# Tuning a nanobody against a Streptomyces acyl carrier protein

The target is an acyl carrier protein from Streptomyces, possibly one domain of a longer chain. The binder is a 126-residue nanobody, numbered sequentially rather than by an antibody scheme. All structures and binding effects here are computed estimates, and experiments would be needed to confirm them.

Target sequence: MTNTGAERTVDTVVSVASGICDAELAVDTDLIAFGFDSIEMIQLAGRLSEELGVTCSIEDVFETTSLGELARILEQRIEEIGAR

Starting nanobody: QVQLVESGGGLVQAGGSLRLSCAASGRTDSINNIGWFRQAPGKEREIVGAIAWEAGRTYYADSVRGRVTISRDYAQNTVYLQMNSLKPEDTAVYYCAALLLGRLFSRQVPESYDYWGQGTQVTVSS

The two are predicted to dock like this:
Amino acid sequence: MTNTGAERTVDTVVSVASGICDAELAVDTDLIAFGFDSIEMIQLAGRLSEELGVTCSIEDVFETTSLGELARILEQRIEEIGAR
Amino acid sequence: QVQLVESGGGLVQAGGSLRLSCAASGRTDSINNIGWFRQAPGKEREIVGAIAWEAGRTYYADSVRGRVTISRDYAQNTVYLQMNSLKPEDTAVYYCAALLLGRLFSRQVPESYDYWGQGTQVTVSS
């Protein structure tokens, strides 16, 4: 099976978040419950913005309840740019 | 609506160990994070370490790295700070603090914490 854009986005979000906290996270991980603070959320937002080429804000990170949800939001933004 | 009580402070010789406790009561289901802070005379309050209430994830300041361990007994609503290889510069009043769910926070910043214990004195003699 080939990876879809959505699958690649999920993989990127999980991988970047895992690297920031030096732990293996999952698609269903809730970063607030896991214990990310604002510094780590800023780092995640900045890294995802750079790697995905779309805006990811600290509010996006804070207001989602899972890495999967965050990935879905960012994938939609990626698709919106491509549909331009 | 959260109360915190530290205990376990005292006088200990350099190289020794000490275990502090932070017992939480009240609306403990609202706690996101418990932080341990310390304040030496004439110095600013500084983070020692923190633990995520639900997940158990820990953070330690560089000044104590390798010498402290934070753990929790979730059933007893108690957090512990185990300090080993104590040095005279570890002498301070130690505080636990609770940071509540539902907002952005900086775990290292005292102003991010909503509730504080009374503090317990740790004195490390040479």
């Amino acid at each position: 099976m080939t990876n879809t854009g959505a699958e690649r986005t999920v993989d990127t979000v999980v991988s970047v978040a895992s690297g920031i906290c030096d732990a293996e996270l999952a698609v269903d991980t809730d970063l607030i419950a896991f214990g990310f603070d604002s510094i780590e959320m800023i780092q995640l937002a900045g890294r995802l913005s750079e790697e995905l080429g779309v805006t990811c804000s600290i509010e996006d990170v804070f207001e989602t309840t899972s890495l999967g949800e965050l990935a879905r939001i960012l994938e939609q933004r990626i698709e919106e740019i491509g549909a331009r | 609506q959260v109360q915190l009580v530290e205990s376990g402070g005292g006088l200990v010789q350099a190289g020794g160990s000490l275990r502090l406790s932070c017992a939480a009561s009240g609306r403990t289901d609202s706690i996101n994070n418990i932080g341990w802070f310390r304040q030496a005379p004439g110095k600013e309050r500084e983070i020692v370490g923190a633990i995520a209430w639900e997940a158990g994830r820990t953070y330690y300041a560089d000044s104590v790295r390798g010498r402290v361990t934070i753990s929790r007994d979730y059933a007893q609503n108690t957090v512990y700070l185990q300090m080993n290889s104590l040095k005279p510069e570890d002498t301070a009043v130690y505080y636990c603090a609770a940071l509540l769910l539902g907002r952005l926070f900086s775990r290292q910043v005292p102003e991010s914490y909503d509730y504080w214990g009374q503090g317990t004195q740790v004195t490390v003699s040479s």

The site centres on the target's Gly35–Phe36–Asp37 loop, flanked by helical residues including Phe34, Ser38, Ile39 and Glu40, with a hydrophobic patch nearby at Ile58 and Phe62.

From the nanobody's CDR2, Ala55 and Arg57 rest on Phe34. In CDR3, Leu104 covers the hydrophobic patch, while Phe105 lies against Asp37 and hydrogen-bonds through its backbone to Ser38. Arg57 and Arg107 both reach the Gly35 backbone and form salt bridges with Glu40, and Arg107 also pairs with Asp37.

Each variant is built on the incumbent, the best design so far, and compared with it. Mutations always refer to the nanobody.

## 1. G102A, R103L, L104F

With G102A, R103L and L104F in CDR3, the nanobody is a poorer predicted binder. Gly102 and Arg103 only graze the target's Phe62, whereas Leu104 sits against both Phe62 and Ile58. The variant has no reliable pose. A phenyl ring may fit the patch badly, but any of the three mutations could be responsible, and the starting design stays.

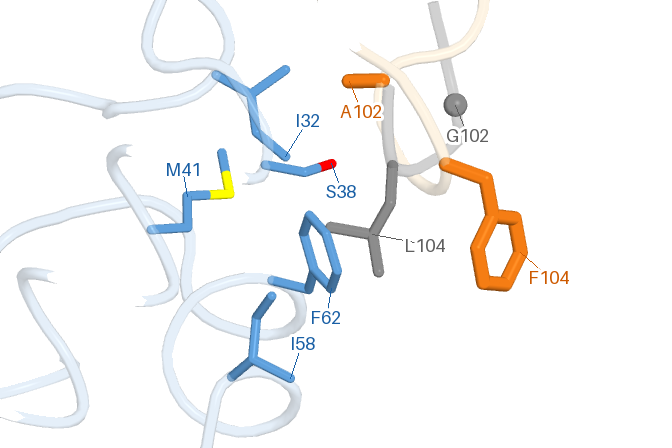
L104F and G102A near Ile32, Ile58 and Phe62, with old side chains gray, new ones orange and target residues blue. The close-ups each come from a single predicted structure, whose polar contacts are dashed; the description keeps to bonds found in a majority of the models.

## 2. E54L, F105H, Q108W

The modelled interface deteriorates with E54L, F105H and Q108W. Binder residues Glu54 and Gln108 are peripheral, brushing the target's Ala33 and Ile39 respectively. Phe105 is central, so replacing its ring with a smaller, polar imidazole is a plausible cause, although no dependable pose emerges to check this. None is kept.

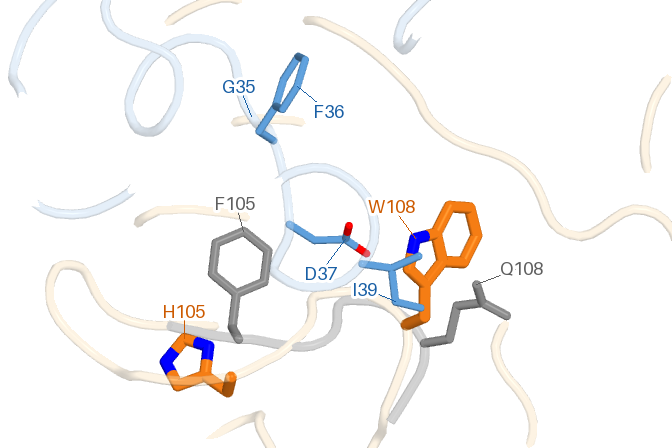
F105H and Q108W near Gly35, Asp37 and Ile39, with the variant laid onto the incumbent's pose.

## 3. N33M, S106N

N33M in CDR1 and S106N in CDR3 give a better predicted binder. Met33 just reaches the target's Gly35, where Asn33 had no stable contact. Asn106 skims Asp37 and Ser38, as serine did, and now Ile39 too. Such faint contacts do not really explain the gain. Both mutations are carried forward.

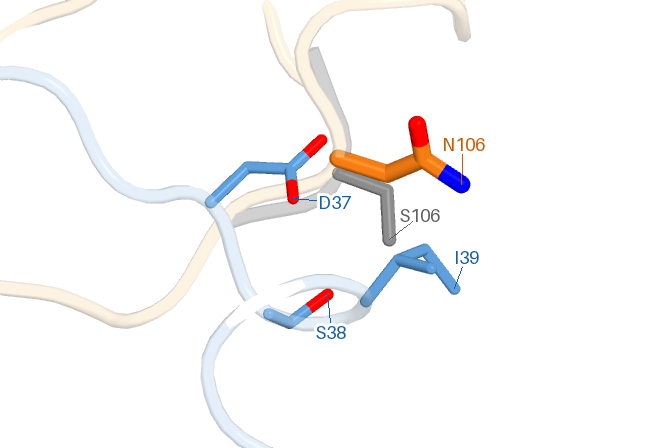
S106N beside the target's Asp37, Ser38 and Ile39.

## 4. A55S, F105Y, N106T

Combining A55S, F105Y and N106T improves the modelled interface. Ser55 stays against the target's Phe34 and adds a hydrogen bond to its backbone. Tyr105 gives up phenylalanine's packing against Phe36 but hydrogen-bonds to the Gly35 and Phe36 backbone, presumably through its hydroxyl, while holding on to Asp37 and Ser38.

Thr106 turns a glancing contact into a hydrogen bond with Ser38 and packing against Ile39, as suits a side chain bearing both a hydroxyl and a methyl. All three may contribute, and all enter the incumbent.

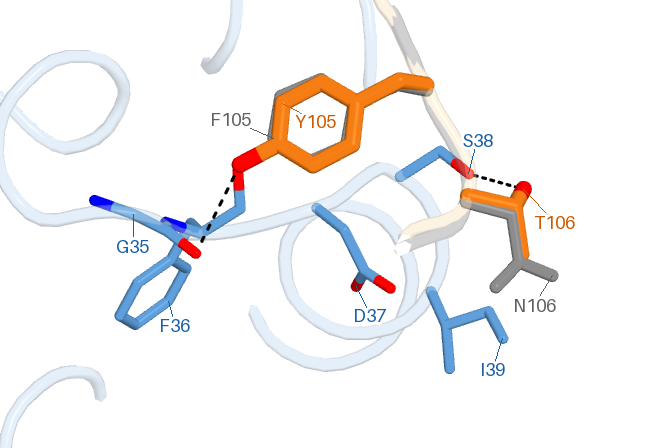
F105Y and N106T along the target's Gly35, Phe36, Asp37, Ser38 and Ile39.

## 5. S55V, L99I, L104I

The variant carrying S55V, L99I and L104I is a better predicted binder. Val55 trades serine's hydrogen bond for nonpolar contact spanning the target's Ala33 and Phe34. Ile104 meets Ser38, Ile58 and Phe62, just as leucine does in the incumbent, and position 99 makes no lasting contact either way. Valine's broader packing is the most visible explanation, though it is not isolated. This becomes the incumbent.

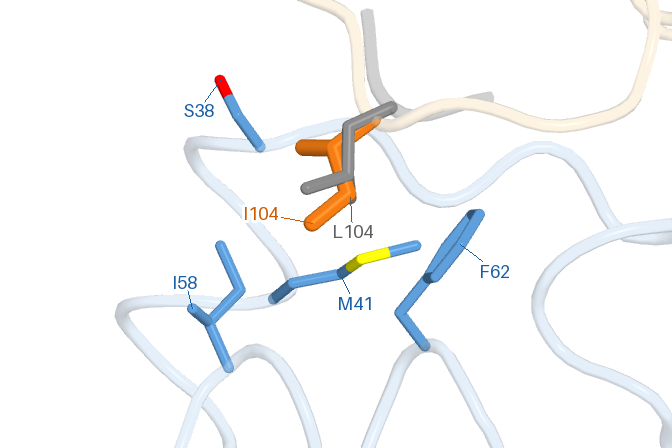
L104I among the target's Ser38, Met41, Ile58 and Phe62.

## 6. N32G, R57N, T106D

N32G, R57N and T106D make a far poorer predicted binder. Asn57 packs and hydrogen-bonds at the target's Phe34, but lacks arginine's bond to Gly35 and its salt bridge with Glu40. Asp106 loses threonine's contacts and puts a negative charge beside Asp37, while Gly32 drops a faint touch on Ile32.

The binder's Val55 also slips off Phe34, and Tyr105 loses its bonds to Gly35 and Phe36. Making the binder more negative probably suits this acidic surface badly. The incumbent stands.

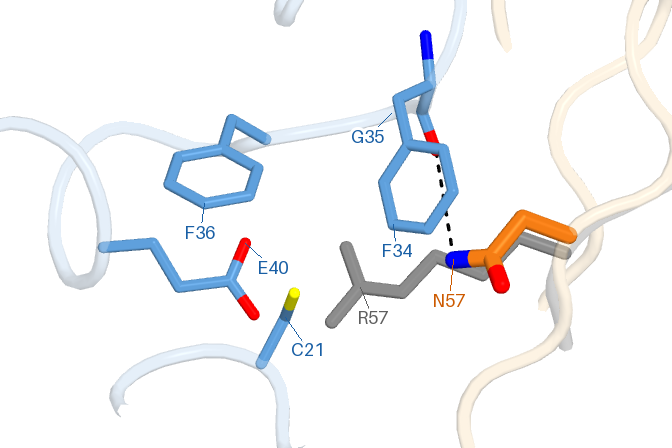
R57N near the target's Phe34, Gly35 and Glu40.

## 7. V55L, G102I, I104L

With V55L, G102I and I104L, the modelled interface deteriorates sharply. Leu55 and Leu104 keep their predecessors' partners, and Ile102 even gains packing against the target's Ile32 and Phe62, so the contacts do not account for the result. Losing glycine's backbone freedom might strain CDR3, or the leucines might fit less snugly. The variant is dropped.

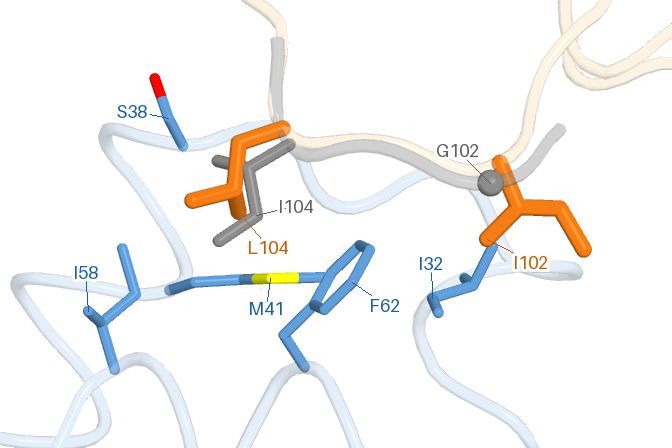
I104L and G102I near the target's Ile32, Ile58 and Phe62.

## 8. R57L, Y105K

Pairing R57L with Y105K yields a much poorer predicted binder. Leucine cannot reproduce Arg57's polar links to the target's Gly35 and Glu40. Lysine offers a positive charge near Asp37 but lacks tyrosine's ring and hydroxyl. With no trustworthy pose, these remain inferences from the incumbent, which is retained.

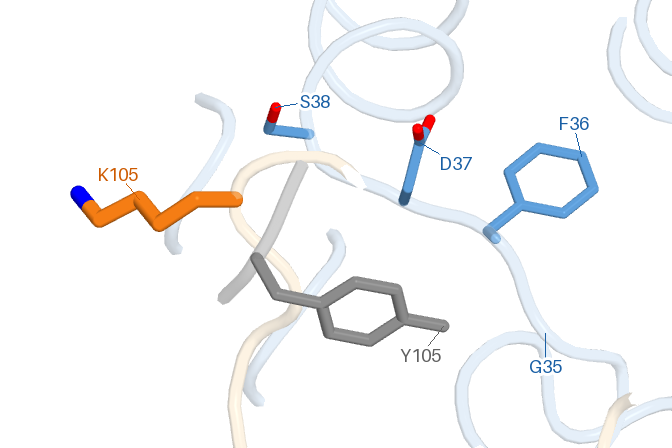
Y105K near Gly35, Phe36, Asp37 and Ser38, with the variant laid onto the incumbent's pose.

## 9. I104L, R107P, Q108R

The modelled interface deteriorates severely under I104L, R107P and Q108R, and the nanobody cannot be placed with confidence. Leucine at 104 was compatible with earlier poses, and Gln108 has no steady partner, so suspicion falls on proline. It removes Arg107's salt bridges to the target's Asp37 and Glu40 and has no backbone NH to donate. An arginine next door apparently cannot compensate, and nothing is kept.

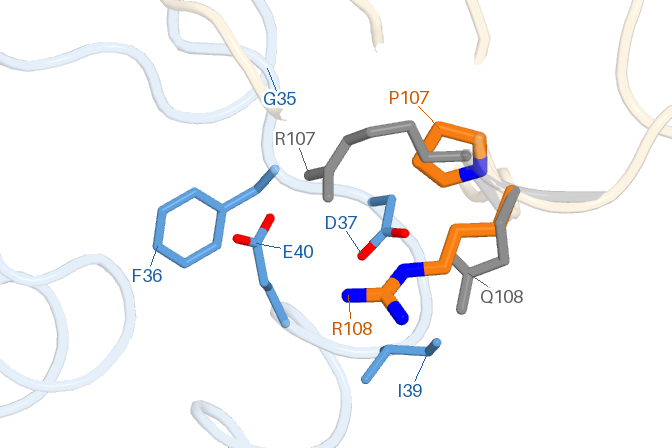
R107P and Q108R near Asp37, Ile39 and Glu40, with the variant laid onto the incumbent's pose.

## 10. A52H, G102W, T106Y

A52H, G102W and T106Y produce a far poorer predicted binder. Each swaps a small residue for an aromatic one: Ala52 lies close to the target's Ala33, Phe34 and Gly35, Gly102 near Phe62, and Thr106 against Ser38 and Ile39. Crowding is a reasonable guess, but no convincing pose is found to locate it. The incumbent is unchanged.

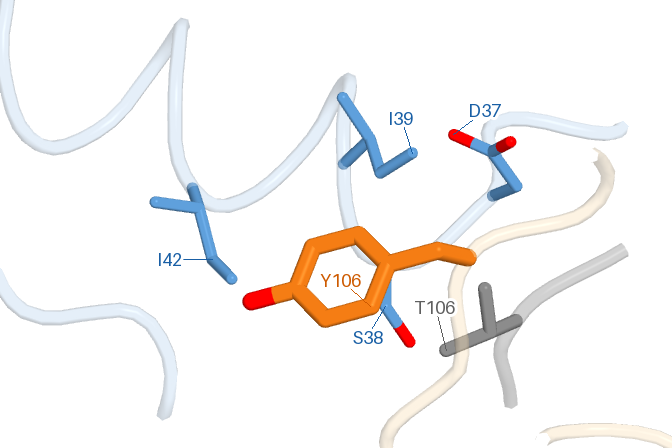
T106Y near the target's Asp37, Ser38, Ile39 and Ile42.

## 11. I99V, Y105F, T106N

Introducing I99V, Y105F and T106N gives a poorer predicted binder. Phe105 keeps the contacts with the target's Asp37 and Ser38 but loses the hydrogen bonds to Gly35 and Phe36. Asn106 merely grazes Ser38 and Ile39, and position 99 remains out of contact. This partial reversal of variant 4 supports the joint value of Tyr105 and Thr106, and both stay.

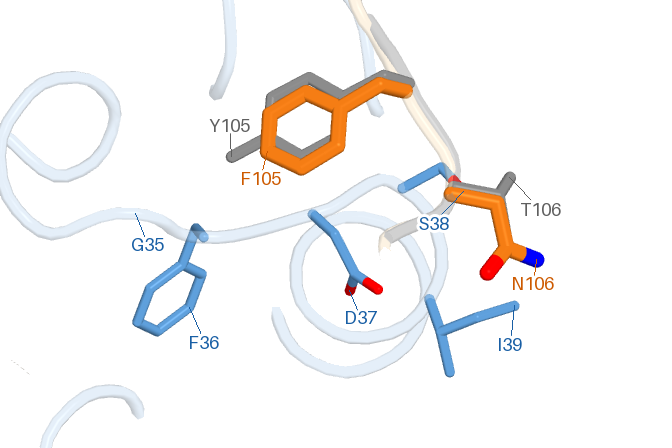
Y105F and T106N along the target's Gly35, Phe36, Asp37, Ser38 and Ile39.

## 12. E54L, V55A, Y105I

After E54L, V55A and Y105I, the modelled interface deteriorates greatly. Leu54 loses glutamate's light touch on the target's Ala33, and Ala55 packs only against Phe34. Ile105 still meets Asp37 and bonds to Ser38 through its backbone, but has no hydroxyl for Gly35 and Phe36. Thinner contact from both CDRs probably adds up, and the mutations are discarded.

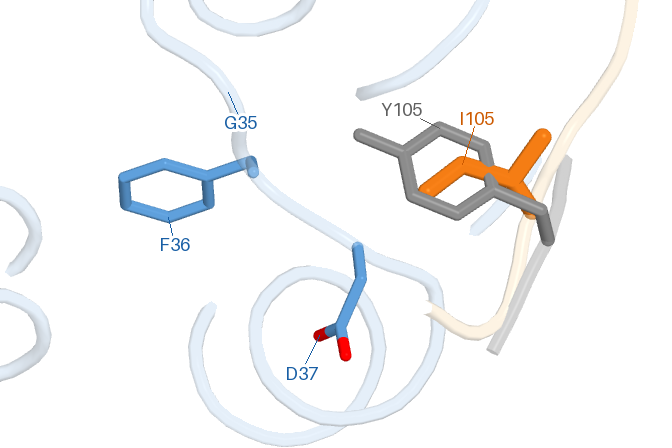
Y105I beside the target's Gly35, Phe36 and Asp37.

## 13. R57K, Y105N

The nanobody with R57K and Y105N is a much poorer predicted binder. Its pose shifts: Lys57 leaves the target's Phe34, Gly35 and Glu40 to brush Ile20, Cys21 and Asp22, while Asn105 only skims Phe34. Keeping a positive charge and a polar side chain is not enough here, perhaps because the guanidinium and phenol shapes matter. The incumbent holds.

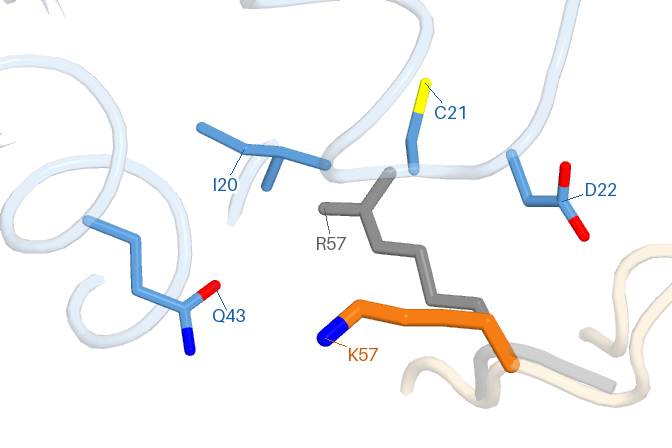
R57K near Ile20, Cys21 and Asp22, with the old binder laid onto the new pose.

## 14. A52L, V55I, Y105F

A52L, V55I and Y105F cause a large deterioration in the modelled interface. Leu52 now presses on the target's Gly35, Ile55 only grazes Ala33 and Phe34, and Phe105 again lacks the bonds to Gly35 and Phe36. The binder's Arg57, though unmutated, loses its links to Gly35 and Glu40, suggesting that extra bulk displaces CDR2. The variant is set aside.

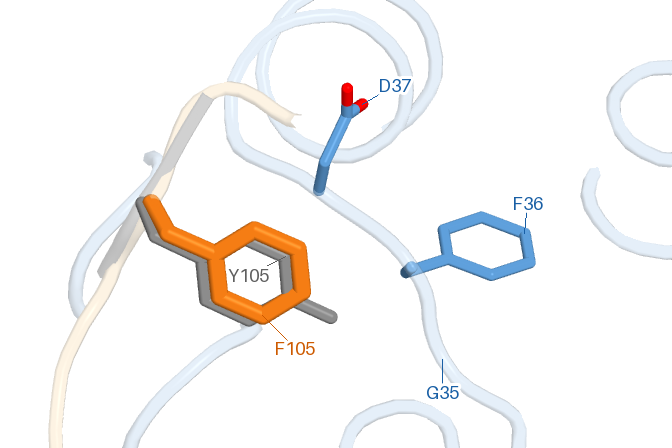
Y105F beside the target's Gly35, Phe36 and Asp37.

## 15. N32D, I104R

With N32D and I104R, the design is a poorer predicted binder. Asp32 brushes the target's Ile32 as asparagine did. Arg104 still lies on Ile58 and Phe62, but exchanges Ser38 for Met41. Meanwhile the binder's Tyr105 loses its hydrogen bond to Phe36, and Thr106 its bond to Ser38. A long, charged residue on this hydrophobic patch may unsettle its neighbours. Neither mutation is adopted.

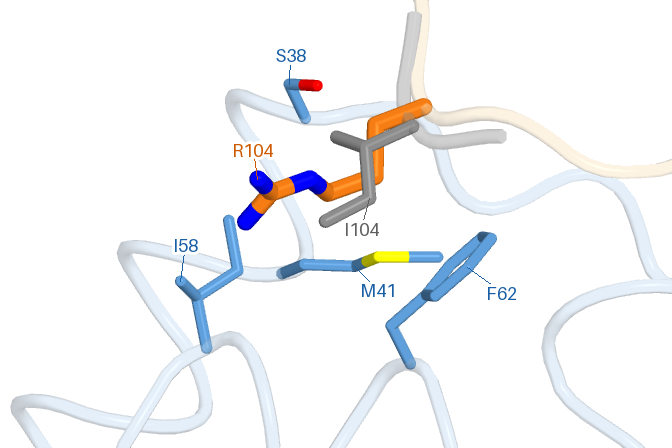
I104R among the target's Ser38, Met41, Ile58 and Phe62.

## 16. R57W, Y105G

R57W together with Y105G leaves a far poorer predicted binder, without a credible pose. Tryptophan cannot form arginine's salt bridge to the target's Glu40, and glycine removes the whole side chain that lay along Gly35, Phe36 and Asp37. As in variants 8 and 13, the two positions change together, so their costs cannot be separated. The incumbent remains.

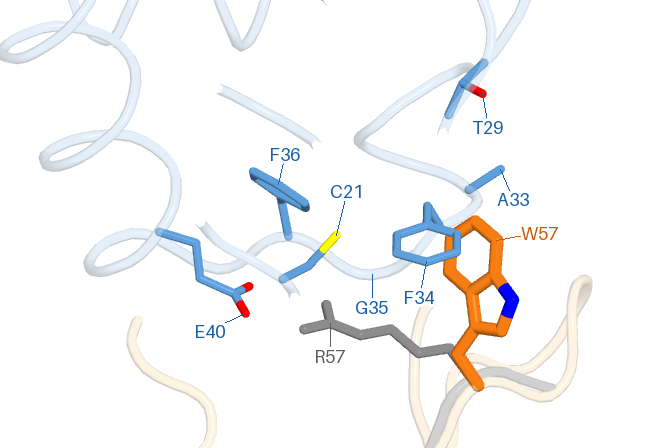
R57W near Phe34, Gly35 and Glu40, with the variant laid onto the incumbent's pose.

## 17. A52K, E54P, R107G

The modelled interface deteriorates drastically with A52K, E54P and R107G. No pose is well defined. Gly107 cannot supply arginine's salt bridges to the target's Asp37 and Glu40, while Lys52 may crowd Gly35 and Pro54 may distort CDR2. Any of these could be the cause, and none is retained.

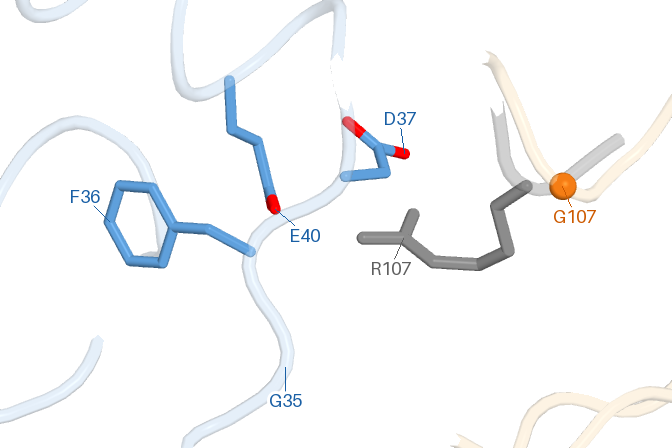
R107G near the target's Gly35, Asp37 and Glu40.

## What this target wants from a binder

The best design is variant 5, which carries N33M, A55V, L99I, L104I, F105Y and S106T. It is a far better predicted binder than the start, with a confidently modelled interface.

Final nanobody: QVQLVESGGGLVQAGGSLRLSCAASGRTDSINMIGWFRQAPGKEREIVGAIAWEVGRTYYADSVRGRVTISRDYAQNTVYLQMNSLKPEDTAVYYCAAILLGRIYTRQVPESYDYWGQGTQVTVSS

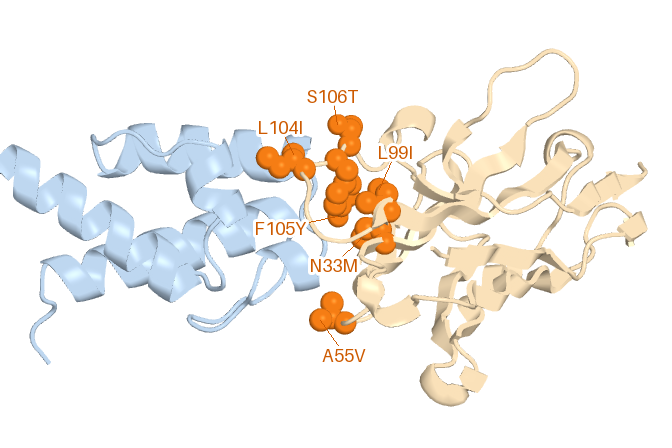
The final complex, with the target pale blue, the nanobody pale orange and side chains that differ from the start as orange spheres.

The predictions favor a binder that grips the target's Gly35–Asp37 loop with polar groups and covers the hydrophobic surfaces on either side. Arginines at binder positions 57 and 107 answer the acidic Asp37 and Glu40 and bond to the Gly35 backbone. Position 105 favors tyrosine, whose ring rests on Asp37 and whose hydroxyl can reach the loop's backbone. Threonine at 106 serves both Ser38 and Ile39. Compact, branched hydrophobic residues suit the flanks: valine at 55 for Ala33 and Phe34, and isoleucine at 104 for Ile58 and Phe62.

The predictions disfavor replacing either arginine, dropping the tyrosine, enlarging Ala52 or Gly102, putting a charge at 104, or placing an acid near Asp37. Because every variant changes several residues, these preferences are inferred from combinations rather than established one position at a time.